# Around Trp46: a nanobody meets a Crp/Fnr family regulator, mutation by mutation

Trp46 is the residue to notice first on this target. It is a large, flat aromatic side chain in an exposed loop, and it offers a binder a broad nonpolar surface as well as backbone groups that can hydrogen bond. The loop around it, from Arg43 to Ala54, also carries charge: Arg43 at one end, Glu50 and Asp52 further along. Beside the loop lie strands that add Arg37, Ala39, Glu68, Ile75 and Thr101. A good partner therefore has to satisfy greasy, polar and charged neighbors at once.

The target is a Crp/Fnr family transcriptional regulator from Pseudomonadota, a member of a well-known family of DNA-binding proteins. The binder is a nanobody, a single antibody domain that makes contact mostly through three loops, CDR1, CDR2 and CDR3. Residues are numbered sequentially along each chain, not by an antibody scheme.

Structures and binding effects here are all computed, judged from how a structure prediction model rates the interface; nothing is measured.

Target sequence: MPPSLQFFMTIGDQLRQCRWFCRCDPAVQQAIAADGRLATLARGQWVYGEGDMATGIVIVLDGMLRLEAAAGEKIVLVGIARAGDAFGQSRQIGGGPRIVTAIASRPSRVLTISDTMLDRIGHRLPALWKATSELVYGQLDASVHGLAQMLSLRPRGRIAARLLTFARDAEVPLSQSDLAELCGLSRKVVSAHLAALEQAGAIRRGYRTIRLRDMAQLSRLVGA

Starting nanobody: QVQLQESGGGLVQAGGSLRLSCTYSGQLFKIVMMGWFRQAPGKERETVATIRYSRDLPQYADAVKGRFTISRDNAKDTVYLEMNSLKPEDTAVYYCASHGTTPGGEVTNNWGQGTQVTVSS

In silico complex, binder last:
């Protein structure tokens, strides 16, 4: 049974927040909206987990997800996804099982496009595969760039890089503990550098959030 | 459809122990993760412990680390939460949760009905 017209209009507004979705051909957009599966998640529930053989693309319609990876015996935060973000990969374009676990950090809604749905759409609309390739390439590009930053920058620079990466409208929805994980630093080290950035007027700390006040100061720390 | 059945809740004195069980049944599917969540009156549901099946890797909330143990028995389709050194603050309804996929590739997320744990001081 198809969703109601009112339901489609609500999802349509949320999908328009997603840059990747909006760059797709109109026919691909319509197919994704029609065939995609809505999932509602309570805080702490999983979209998918590391090792899951069922893959596909995920669009966040509302809320926020933590992306966590295992490294040895530790689980670490490696990214976030929030309303308007698309992410993931598919075994249908040569990928393997899921490499991270995606967990709702607050009540969330996502649209999933499974491997089977991607095949169905892509058989009819080959432009889907170009769109999917662009998404996967963008994630690779961001991952390599982020890796280079973490390997080369000093601690304050790593913090600035992550703040710039995750800022939207000058707001970064990360706690100091989250930032510590993302930067490979202790919570104590992160706290000290955030205090220094705040004293310099570059940021203001809030409850589980950081507001950017001077993007230029932060950019200079990263070398941009 | 996947069904989750919790058992093992009850009333216990502070310092005591309980073992919660969660047995799943239903259509064939791959479980990727299982977990225990809890909700105290007037509070939001919070994660207690999870286990990632691909790595057999448990995670715990800070409040329960060292006192609670999550484990699984695949032969019995069961996940356990062994709760030791219980505190009045552990009083809540405990929910089992599962994440997995159907043979057709659909994601399934399921909650149990919950089991009450009450820790008296």
């Amino acid at each position: 049974m198809p969703p109601s017209l009112q339901f489609f209009m609500t999802i349509g507004d949320q999908l328009r927040q997603c840059r990747w979705f909006c760059r797709c051909d109109p026919a691909v957009q319509q197919a994704i909206a029609a065939d995609g599966r809505l999932a509602t998640l309570a805080r702490g529930q999983w979209v998918y987990g590391e090792g899951d053989m069922a893959t596909g693309i995920v669009i966040v319609l509302d809320g926020m997800l933590r992306l966590e990876a295992a490294a040895g015996e530790k689980i670490v935060l490696v990214g976030i996804a929030r309303a308007g973000d698309a992410f993931g990969q598919s075994r249908q374009i040569g990928g393997g099982p899921r490499i991270v676990t995606a967990i709702a950090s607050r009540p969330s809604r996502v649209l999933t496009i499974s491997d089977t749905m991607l095949d169905r759409i892509g058989h009819r609309l080959p432009a889907l595969w170009k769109a999917t390739s662009e998404l996967v390439y963008g994630q690779l590009d961001a991952s390599v760039h982020g890796l280079a930053q973490m390997l080369s920058l000093r601690p304050r620079g790593r913090i600035a890089a992550r703040l710039l990466t995750f800022a939207r409208d000058a707001e970064v929805p990360l706690s100091q503990s989250d930032l510590a994980e993302l930067c490979g630093l202790s919570r104590k080290v992160v706290s000290a550098h955030l205090a220094a950035l705040e004293q310099a007027g570059a940021i203001r700390r809030g409850y589980r959030t950081i507001r950017l006040r001077d993007m230029a100061q932060l950019s200079r720390l990263v070398g941009a | 459809q996947v069904q989750l059945q919790e058992s093992g809740g009850g009333l216990v004195q502070a310092g005591g122990s309980l073992r919660l069980s969660c047995t799943y049944s239903g259509q064939l599917f791959k479980i990727v993760m299982m977990g225990w969540f809890r909700q105290a009156p007037g509070k939001e549901r919070e994660t207690v412990a999870t286990i990632r099946y691909s790595r057999d890797l448990p995670q715990y909330a800070d409040a329960v680390k060292g006192r609670f143990t999550i484990s699984r028995d695949n032969a019995k389709d069961t996940v356990y939460l062994e709760m030791n050194s219980l505190k009045p603050e552990d009083t809540a309804v405990y929910y089992c949760a599962s994440h997995g996929t159907t043979p057709g590739g659909e994601v399934t997320n399921n909650w149990g009905q919950g089991t009450q744990v009450t820790v008296s001081s």

In the starting model, the binder's Met33, Thr50, His99 and framework Phe37 all contact target Trp46, and Asn109 hydrogen bonds to its backbone. In CDR2, Arg52 pairs with target Glu68, Arg55 pairs with target Glu50, and Leu57 rests on target Ile75. In CDR3, Glu106 pairs with target Arg37. This is the first parent sequence.

## Asn109Met

The mutant Asn109Met is far less likely to bind than the parent sequence, by the model. Residue 109 sits late in CDR3, where the Asn side chain hydrogen bonds to the backbone of target Trp46. Met is similar in length, but its side chain cannot replace that bond, which probably contributes to the loss. The model finds no reliable placement for Met109, so its new contacts can't be read. The parent sequence stays as it is.

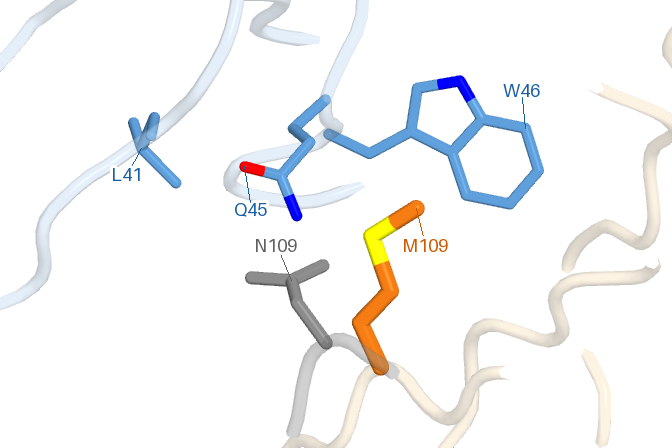
Asn109Met near target residues Leu41, Gln45 and Trp46, with the old side chain in gray, the new one in orange and the target in blue. In every panel, a dashed line is a polar contact in that particular model; the text goes by what most predictions agree on, which may be fewer bonds.

## Arg52Asp

With Arg52Asp, predicted binding is far weaker. Arg52, in CDR2, forms a salt bridge with target Glu68, rests against target Ile75 and Thr101, and hydrogen bonds to that Thr101. Asp reverses the charge, so a likely reason is that attraction to Glu68 gives way to repulsion. The mutant's interface is too uncertain to show where Asp52 goes. The parent sequence is again kept.

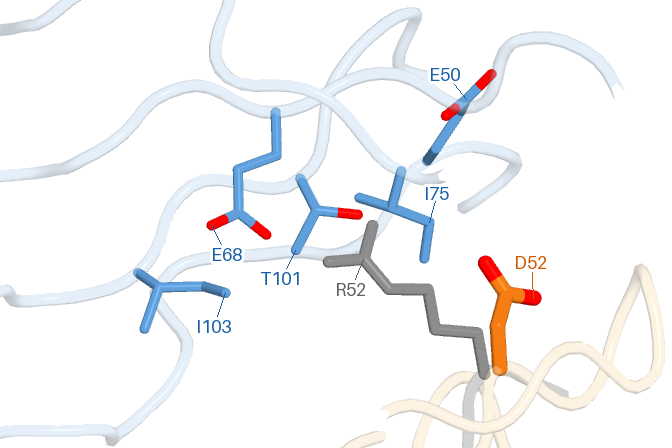
Arg52Asp near target residues Glu50, Glu68, Ile75, Thr101 and Ile103.

## Ser54Tyr + Val107Pro

The double mutant Ser54Tyr + Val107Pro is predicted to bind better, and it becomes the new parent sequence. In CDR2, Ser54 hydrogen bonds to the backbone of target Glu50; Tyr54 gives that up and lies against Glu50 and Gly51 instead. In CDR3, Val107 only grazes target Val47, and Pro107 makes an equally slight contact with target Arg37. Tyr's larger surface may help, but the mutations are made together and neither can be credited alone.

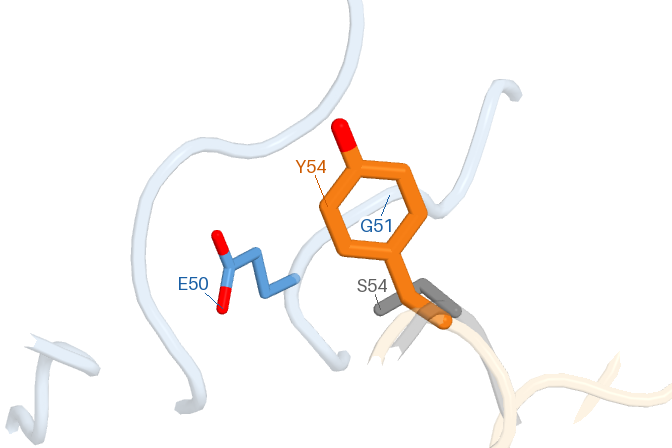
Ser54Tyr near target residues Glu50 and Gly51.

## Gly105Ser + Pro107Asp

Gly105Ser + Pro107Asp is predicted to bind worse than the new parent sequence, which is retained. Both residues are in CDR3. Position 105 hardly changes its role: Gly and Ser alike make only marginal contact with target Ala54. At position 107, the uncharged Pro near target Arg37 is replaced by an Asp that lies close to target Asp52. Two negative charges facing each other are a plausible cause, though the pairing leaves the share of each mutation open.

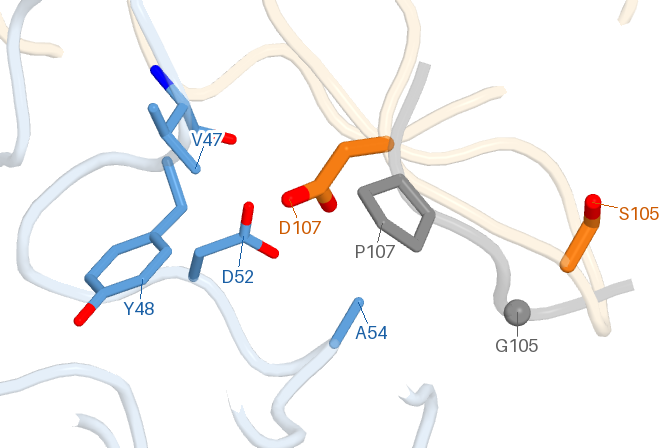
Pro107Asp and Gly105Ser near target residues Val47, Tyr48, Asp52 and Ala54.

## Val32Ala + Gly105Ala

For Val32Ala + Gly105Ala, predicted binding is far weaker, so the parent sequence is unchanged. Val32, in CDR1, rests on target Gly49 and Asp52, while Gly105 only skims target Ala54. Ala32 is smaller than Val and would offer less nonpolar surface, which may matter here. The mutant's pose is not dependable, however, and the two mutations are not separated.

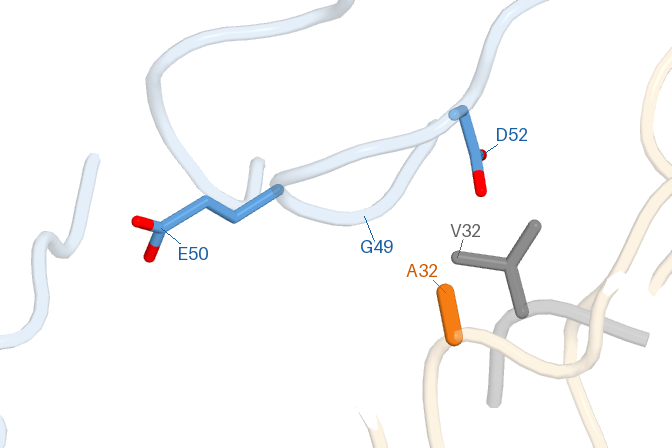
Val32Ala near target residues Gly49, Glu50 and Asp52.

## Leu57Tyr + Asn109His

Leu57Tyr + Asn109His is far less likely to bind, by the model, and is not carried forward. Leu57, near the end of CDR2, lies against target Glu73 and Ile75. Asn109 still holds the backbone of target Trp46 from CDR3. Tyr is bulkier and more polar than Leu, and His differs in shape from Asn, so either swap could disturb its site. With no trustworthy pose, the model cannot say which does.

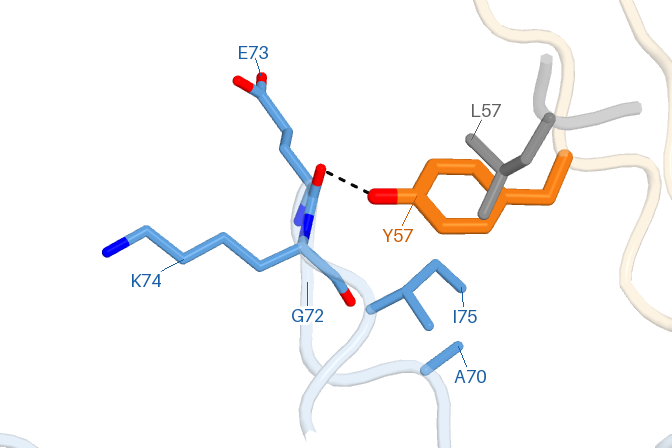
Leu57Tyr near target residues Ala70, Gly72, Glu73, Lys74 and Ile75.

## Thr50Leu + Tyr54Gln

Thr50Leu + Tyr54Gln is predicted to bind much worse, leaving the parent sequence in place. Both positions are in CDR2. Thr50 touches target Trp46, and so does Leu50. Tyr54 covers target Glu50 and Gly51, whereas Gln54 hydrogen bonds to the backbone of Gly51. One contact is kept and another is exchanged for a reasonable alternative, so the contacts do not explain so large a drop.

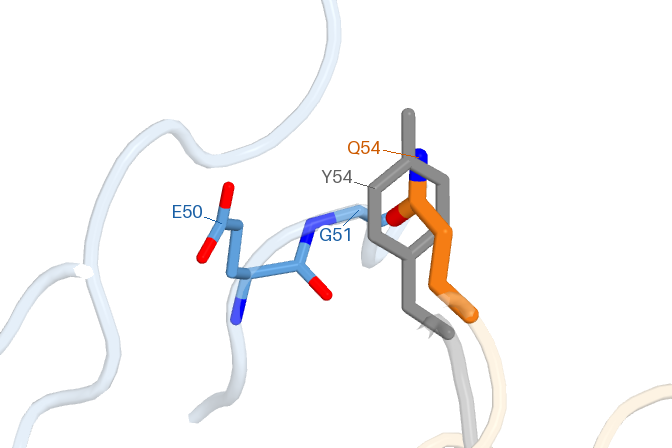
Tyr54Gln near target residues Glu50 and Gly51.

## Met33Ala + Pro107Arg

The mutant Met33Ala + Pro107Arg shows far weaker predicted binding, and the parent sequence holds. Met33, in CDR1, lies against target Trp46 and Thr101; Pro107, in CDR3, makes slight contact with target Arg37. Ala is much smaller than Met and can cover less of Trp46, a possible reason for the loss. Arg107 also brings positive charge to a region that already contains Arg37. The pose is too unsure to weigh one against the other.

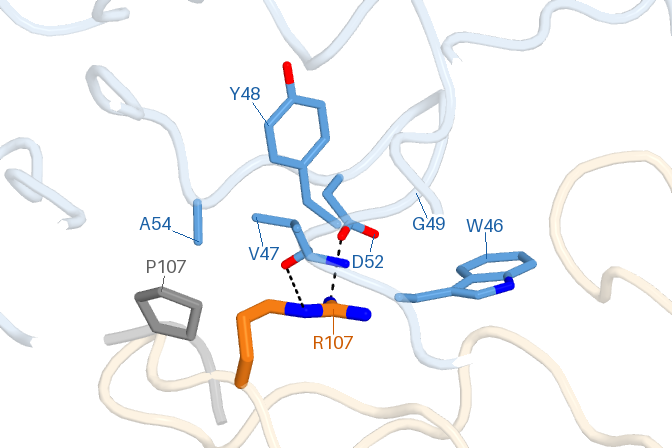
Pro107Arg near target residues Trp46, Val47, Tyr48, Gly49, Asp52 and Ala54.

## Val32Ser + Met33Leu

Val32Ser + Met33Leu is more likely to bind, by the model, and replaces the parent sequence. Both residues are in CDR1. Val32 lies against target Gly49 and Asp52; Ser32 instead hydrogen bonds to Asp52. Leu33 keeps Met's contacts with target Trp46 and Thr101. A polar Ser beside a charged Asp is a sensible match, but the gain belongs to the pair.

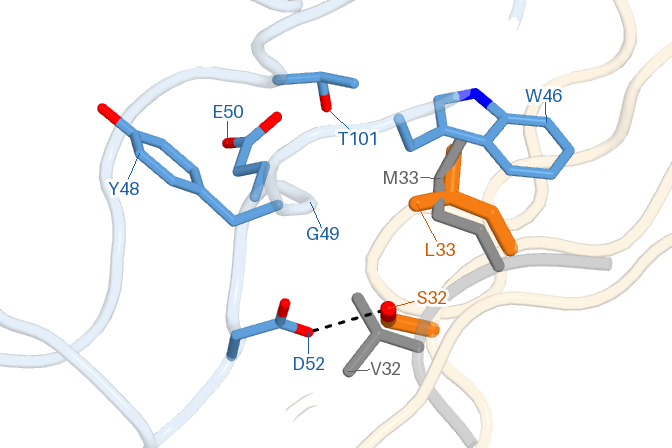
Met33Leu and Val32Ser near target residues Trp46, Tyr48, Gly49, Glu50, Asp52 and Thr101.

## Arg52Leu

With Arg52Leu, predicted binding is stronger, and the mutant becomes the parent sequence. The change stands alone, so the effect is its own. Arg52 loses its salt bridge with target Glu68 and its contacts with target Thr101. Leu52 keeps the contact with target Ile75 and adds one with target Glu50. Elsewhere, the binder's Thr101 lets go of target Ala54. A nonpolar side chain probably suits Ile75 without the cost of burying a charge.

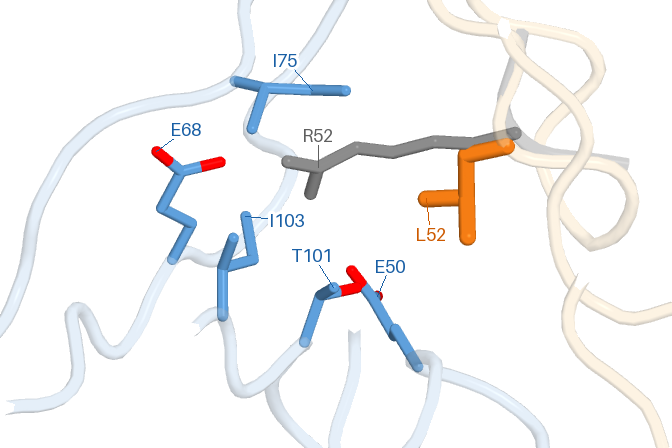
Arg52Leu near target residues Glu50, Glu68, Ile75, Thr101 and Ile103.

## His99Gln + Asn109Met

His99Gln + Asn109Met is predicted to bind far worse than the parent sequence, which stays. In CDR3, His99 touches target Trp46 and Tyr48 and hydrogen bonds to the backbone of Trp46 and Val47. Gln99 retains the side-chain contacts but hydrogen bonds to target Asp52 instead. Met109 lies on target Gln45 and Trp46, without Asn's bond to the Trp46 backbone. Binder Glu106 also loses its salt bridge with target Arg37. Giving up hydrogen bonds to the Trp46 loop is a likely cost, and Asn109Met is already unfavorable alone; the part played by His99Gln is unclear.

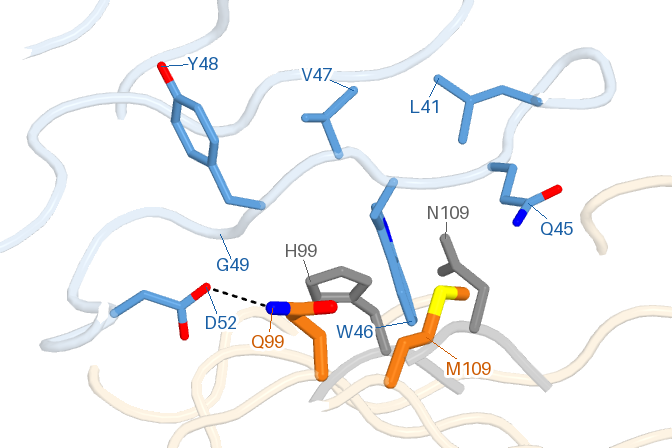
His99Gln and Asn109Met near target residues Leu41, Gln45, Trp46, Val47, Tyr48, Gly49 and Asp52.

## Glu106Tyr + Asn109Met

For Glu106Tyr + Asn109Met, predicted binding is far weaker, and the parent sequence is kept. Glu106, in CDR3, pairs with target Arg37. Tyr106 loses that salt bridge but lies against Arg37, Thr112 and Ser114. Met109 again sits on target Gln45 and Trp46 without the backbone hydrogen bond, the likelier source of trouble given how Asn109Met fares alone. This mutant therefore says little about Tyr106 itself.

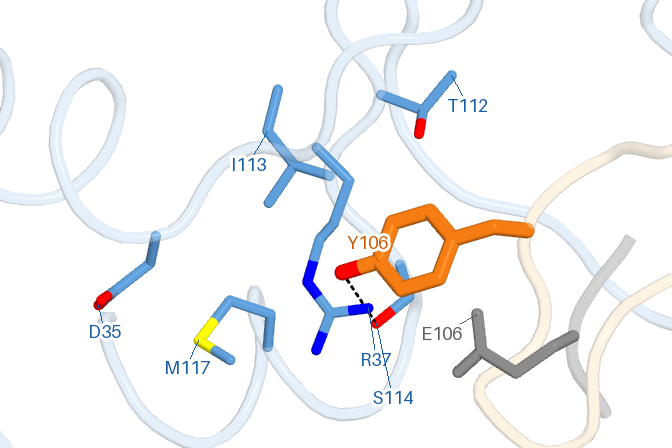
Glu106Tyr near target residues Asp35, Arg37, Thr112, Ile113, Ser114 and Met117.

## Tyr54Ser + Gly104Asp + Glu106Tyr

The triple mutant Tyr54Ser + Gly104Asp + Glu106Tyr is predicted to bind better and becomes the parent sequence. In CDR2, Ser54 returns, with its hydrogen bond to the backbone of target Glu50 in place of Tyr's broader contact. In CDR3, Gly104 has no lasting contact, and Asp104 only brushes target Arg37, Ser114 and Thr116. Tyr106 trades the salt bridge for contact with target Arg37 and Ala39 and a hydrogen bond to the backbone of Leu38. Neighboring Pro107 now reaches Ala39 and Val47. Tyr's mix of aromatic surface and polar group may suit this strand, but the three mutations are not tested apart.

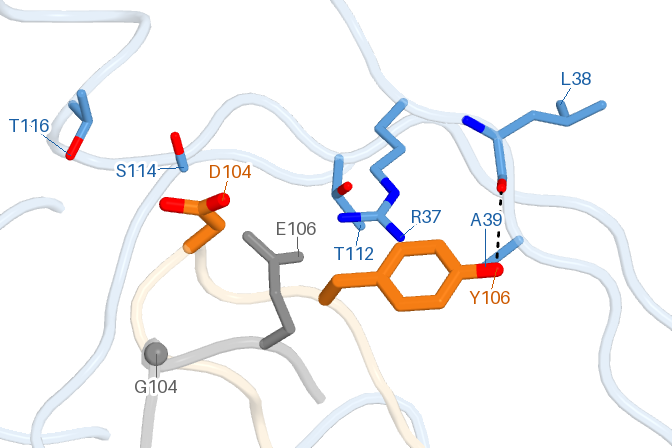
Glu106Tyr and Gly104Asp near target residues Arg37, Leu38, Ala39, Thr112, Ser114 and Thr116, with the old binder laid onto the new pose.

## Leu52Tyr

Leu52Tyr, a single mutation in CDR2, is far less likely to bind, by the model, so the parent sequence remains. Leu52 touches target Glu50 and Ile75. Tyr52 keeps Ile75, loses Glu50, and gains contact and a hydrogen bond with target Thr101, while binder Leu33 gives up its own contact with that Thr101. The bulkier Tyr may crowd its neighbor, though the contacts alone do not account for the size of the drop.

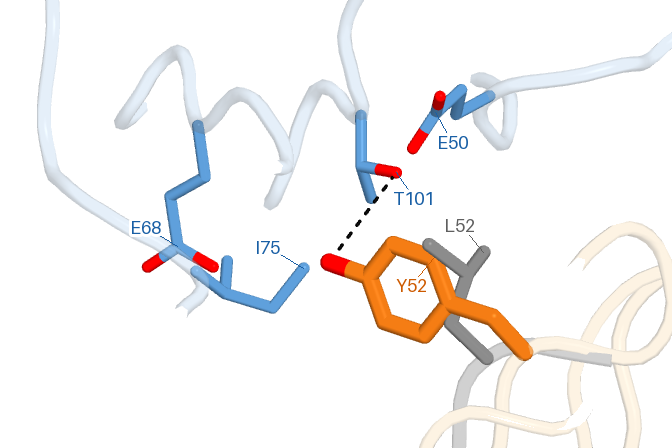
Leu52Tyr near target residues Glu50, Glu68, Ile75 and Thr101.

## Ser98Asn + Pro107Gln

Ser98Asn + Pro107Gln is predicted to bind worse, and the parent sequence is retained. Both positions are in CDR3. Residue 98 makes only slight contact with target Trp46, as Ser or as Asn. Pro107 rests on target Ala39 and Val47; Gln107 has only loose contacts, spread over Val47, Tyr48, Asp52 and Ala54. Tyr106 also loses Ala39 and its hydrogen bond to the Leu38 backbone, and binder Asp62 loses its salt bridge with target Arg187. Flexible, polar Gln is probably a poorer match for Ala39 and Val47, but Ser98Asn is not excluded.

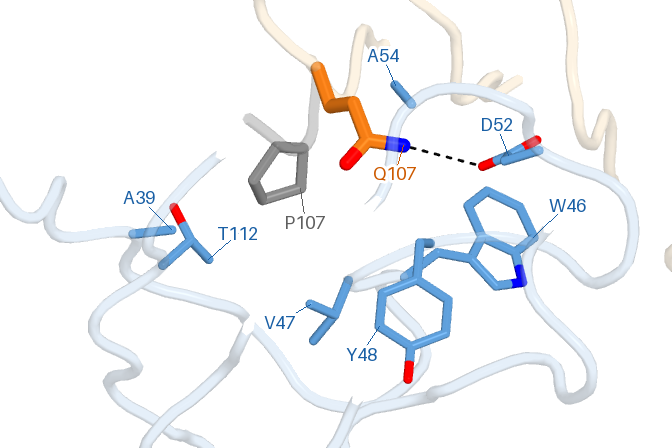
Pro107Gln near target residues Ala39, Trp46, Val47, Tyr48, Asp52, Ala54 and Thr112.

## Leu57Phe + Pro103Gly

Leu57Phe + Pro103Gly is predicted to bind far worse, and the parent sequence is unchanged. In CDR2, Leu57 lies on target Glu73 and Ile75, and Phe57 spreads further, onto Ala70 and Lys74 as well. In CDR3, Pro103 only skims target Ala54, and Gly103 loses even that. The losses at Tyr106 and Asp62 seen with Ser98Asn + Pro107Gln appear here too. Gly is more flexible than Pro and may loosen the loop, but the contacts do not settle the cause: more contact at position 57 does not bring a better prediction.

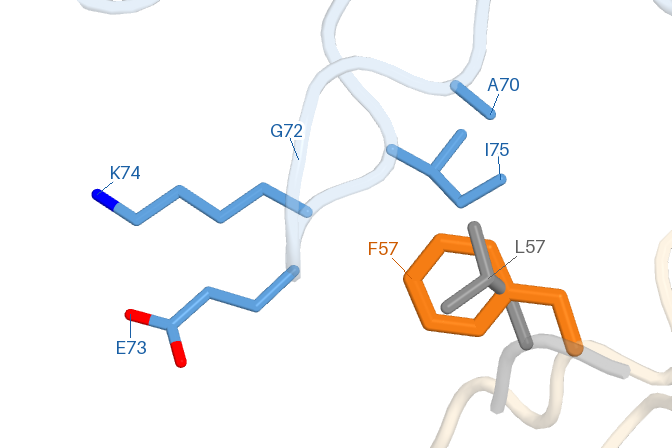
Leu57Phe near target residues Ala70, Gly72, Glu73, Lys74 and Ile75.

## The overall best

The best design is the triple mutant Tyr54Ser + Gly104Asp + Glu106Tyr, built on the earlier gains. Relative to the starting nanobody it carries Val32Ser, Met33Leu, Arg52Leu, Gly104Asp, Glu106Tyr and Val107Pro, and it is predicted to bind far better.

Final nanobody: QVQLQESGGGLVQAGGSLRLSCTYSGQLFKISLMGWFRQAPGKERETVATILYSRDLPQYADAVKGRFTISRDNAKDTVYLEMNSLKPEDTAVYYCASHGTTPDGYPTNNWGQGTQVTVSS

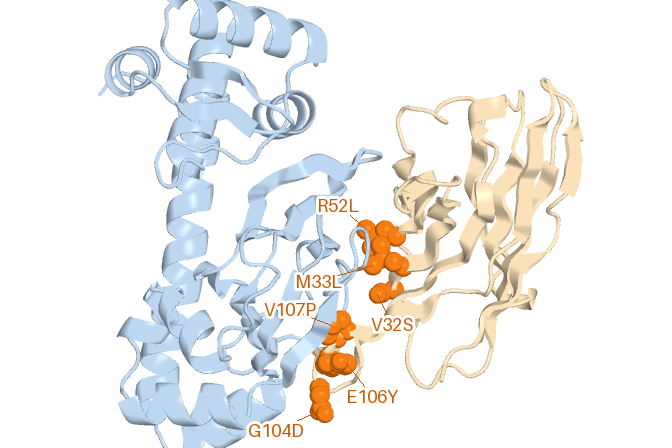
The whole final complex, with the target in pale blue, the binder in pale orange and the side chains that differ from the start as orange spheres.

## What this target wants from a binder

The predictions favor a binder that surrounds Trp46 and holds its loop by the backbone. Asn109 is the clearest anchor: Met fails there alone and in company, and His fails alongside Leu57Tyr. His99 serves the same loop, though its replacement is tried only with Asn109Met. At position 33, Met or Leu covers Trp46; Ala appears only in a much weaker pair.

Near Ile75, position 52 favors Leu over Arg, while Asp and Tyr are strongly disfavored, each as a single mutation. Leu also looks best at 57, where Tyr and Phe both accompany large losses, though never alone.

Around the acidic part of the loop, Ser32 suits Asp52 and Arg55 pairs with Glu50. Position 54 is less settled, since Ser and Tyr both occur in improved designs. At the Arg37 to Ala39 strand, the predictions favor Tyr106 beside a compact Pro107. Asp, Arg and Gln at 107 all accompany weaker predictions, again with partners.

The things to avoid are negative charge near Glu68 or Asp52, loss of the hydrogen bond to the Trp46 backbone, and the assumption that a larger side chain or more contact means better binding.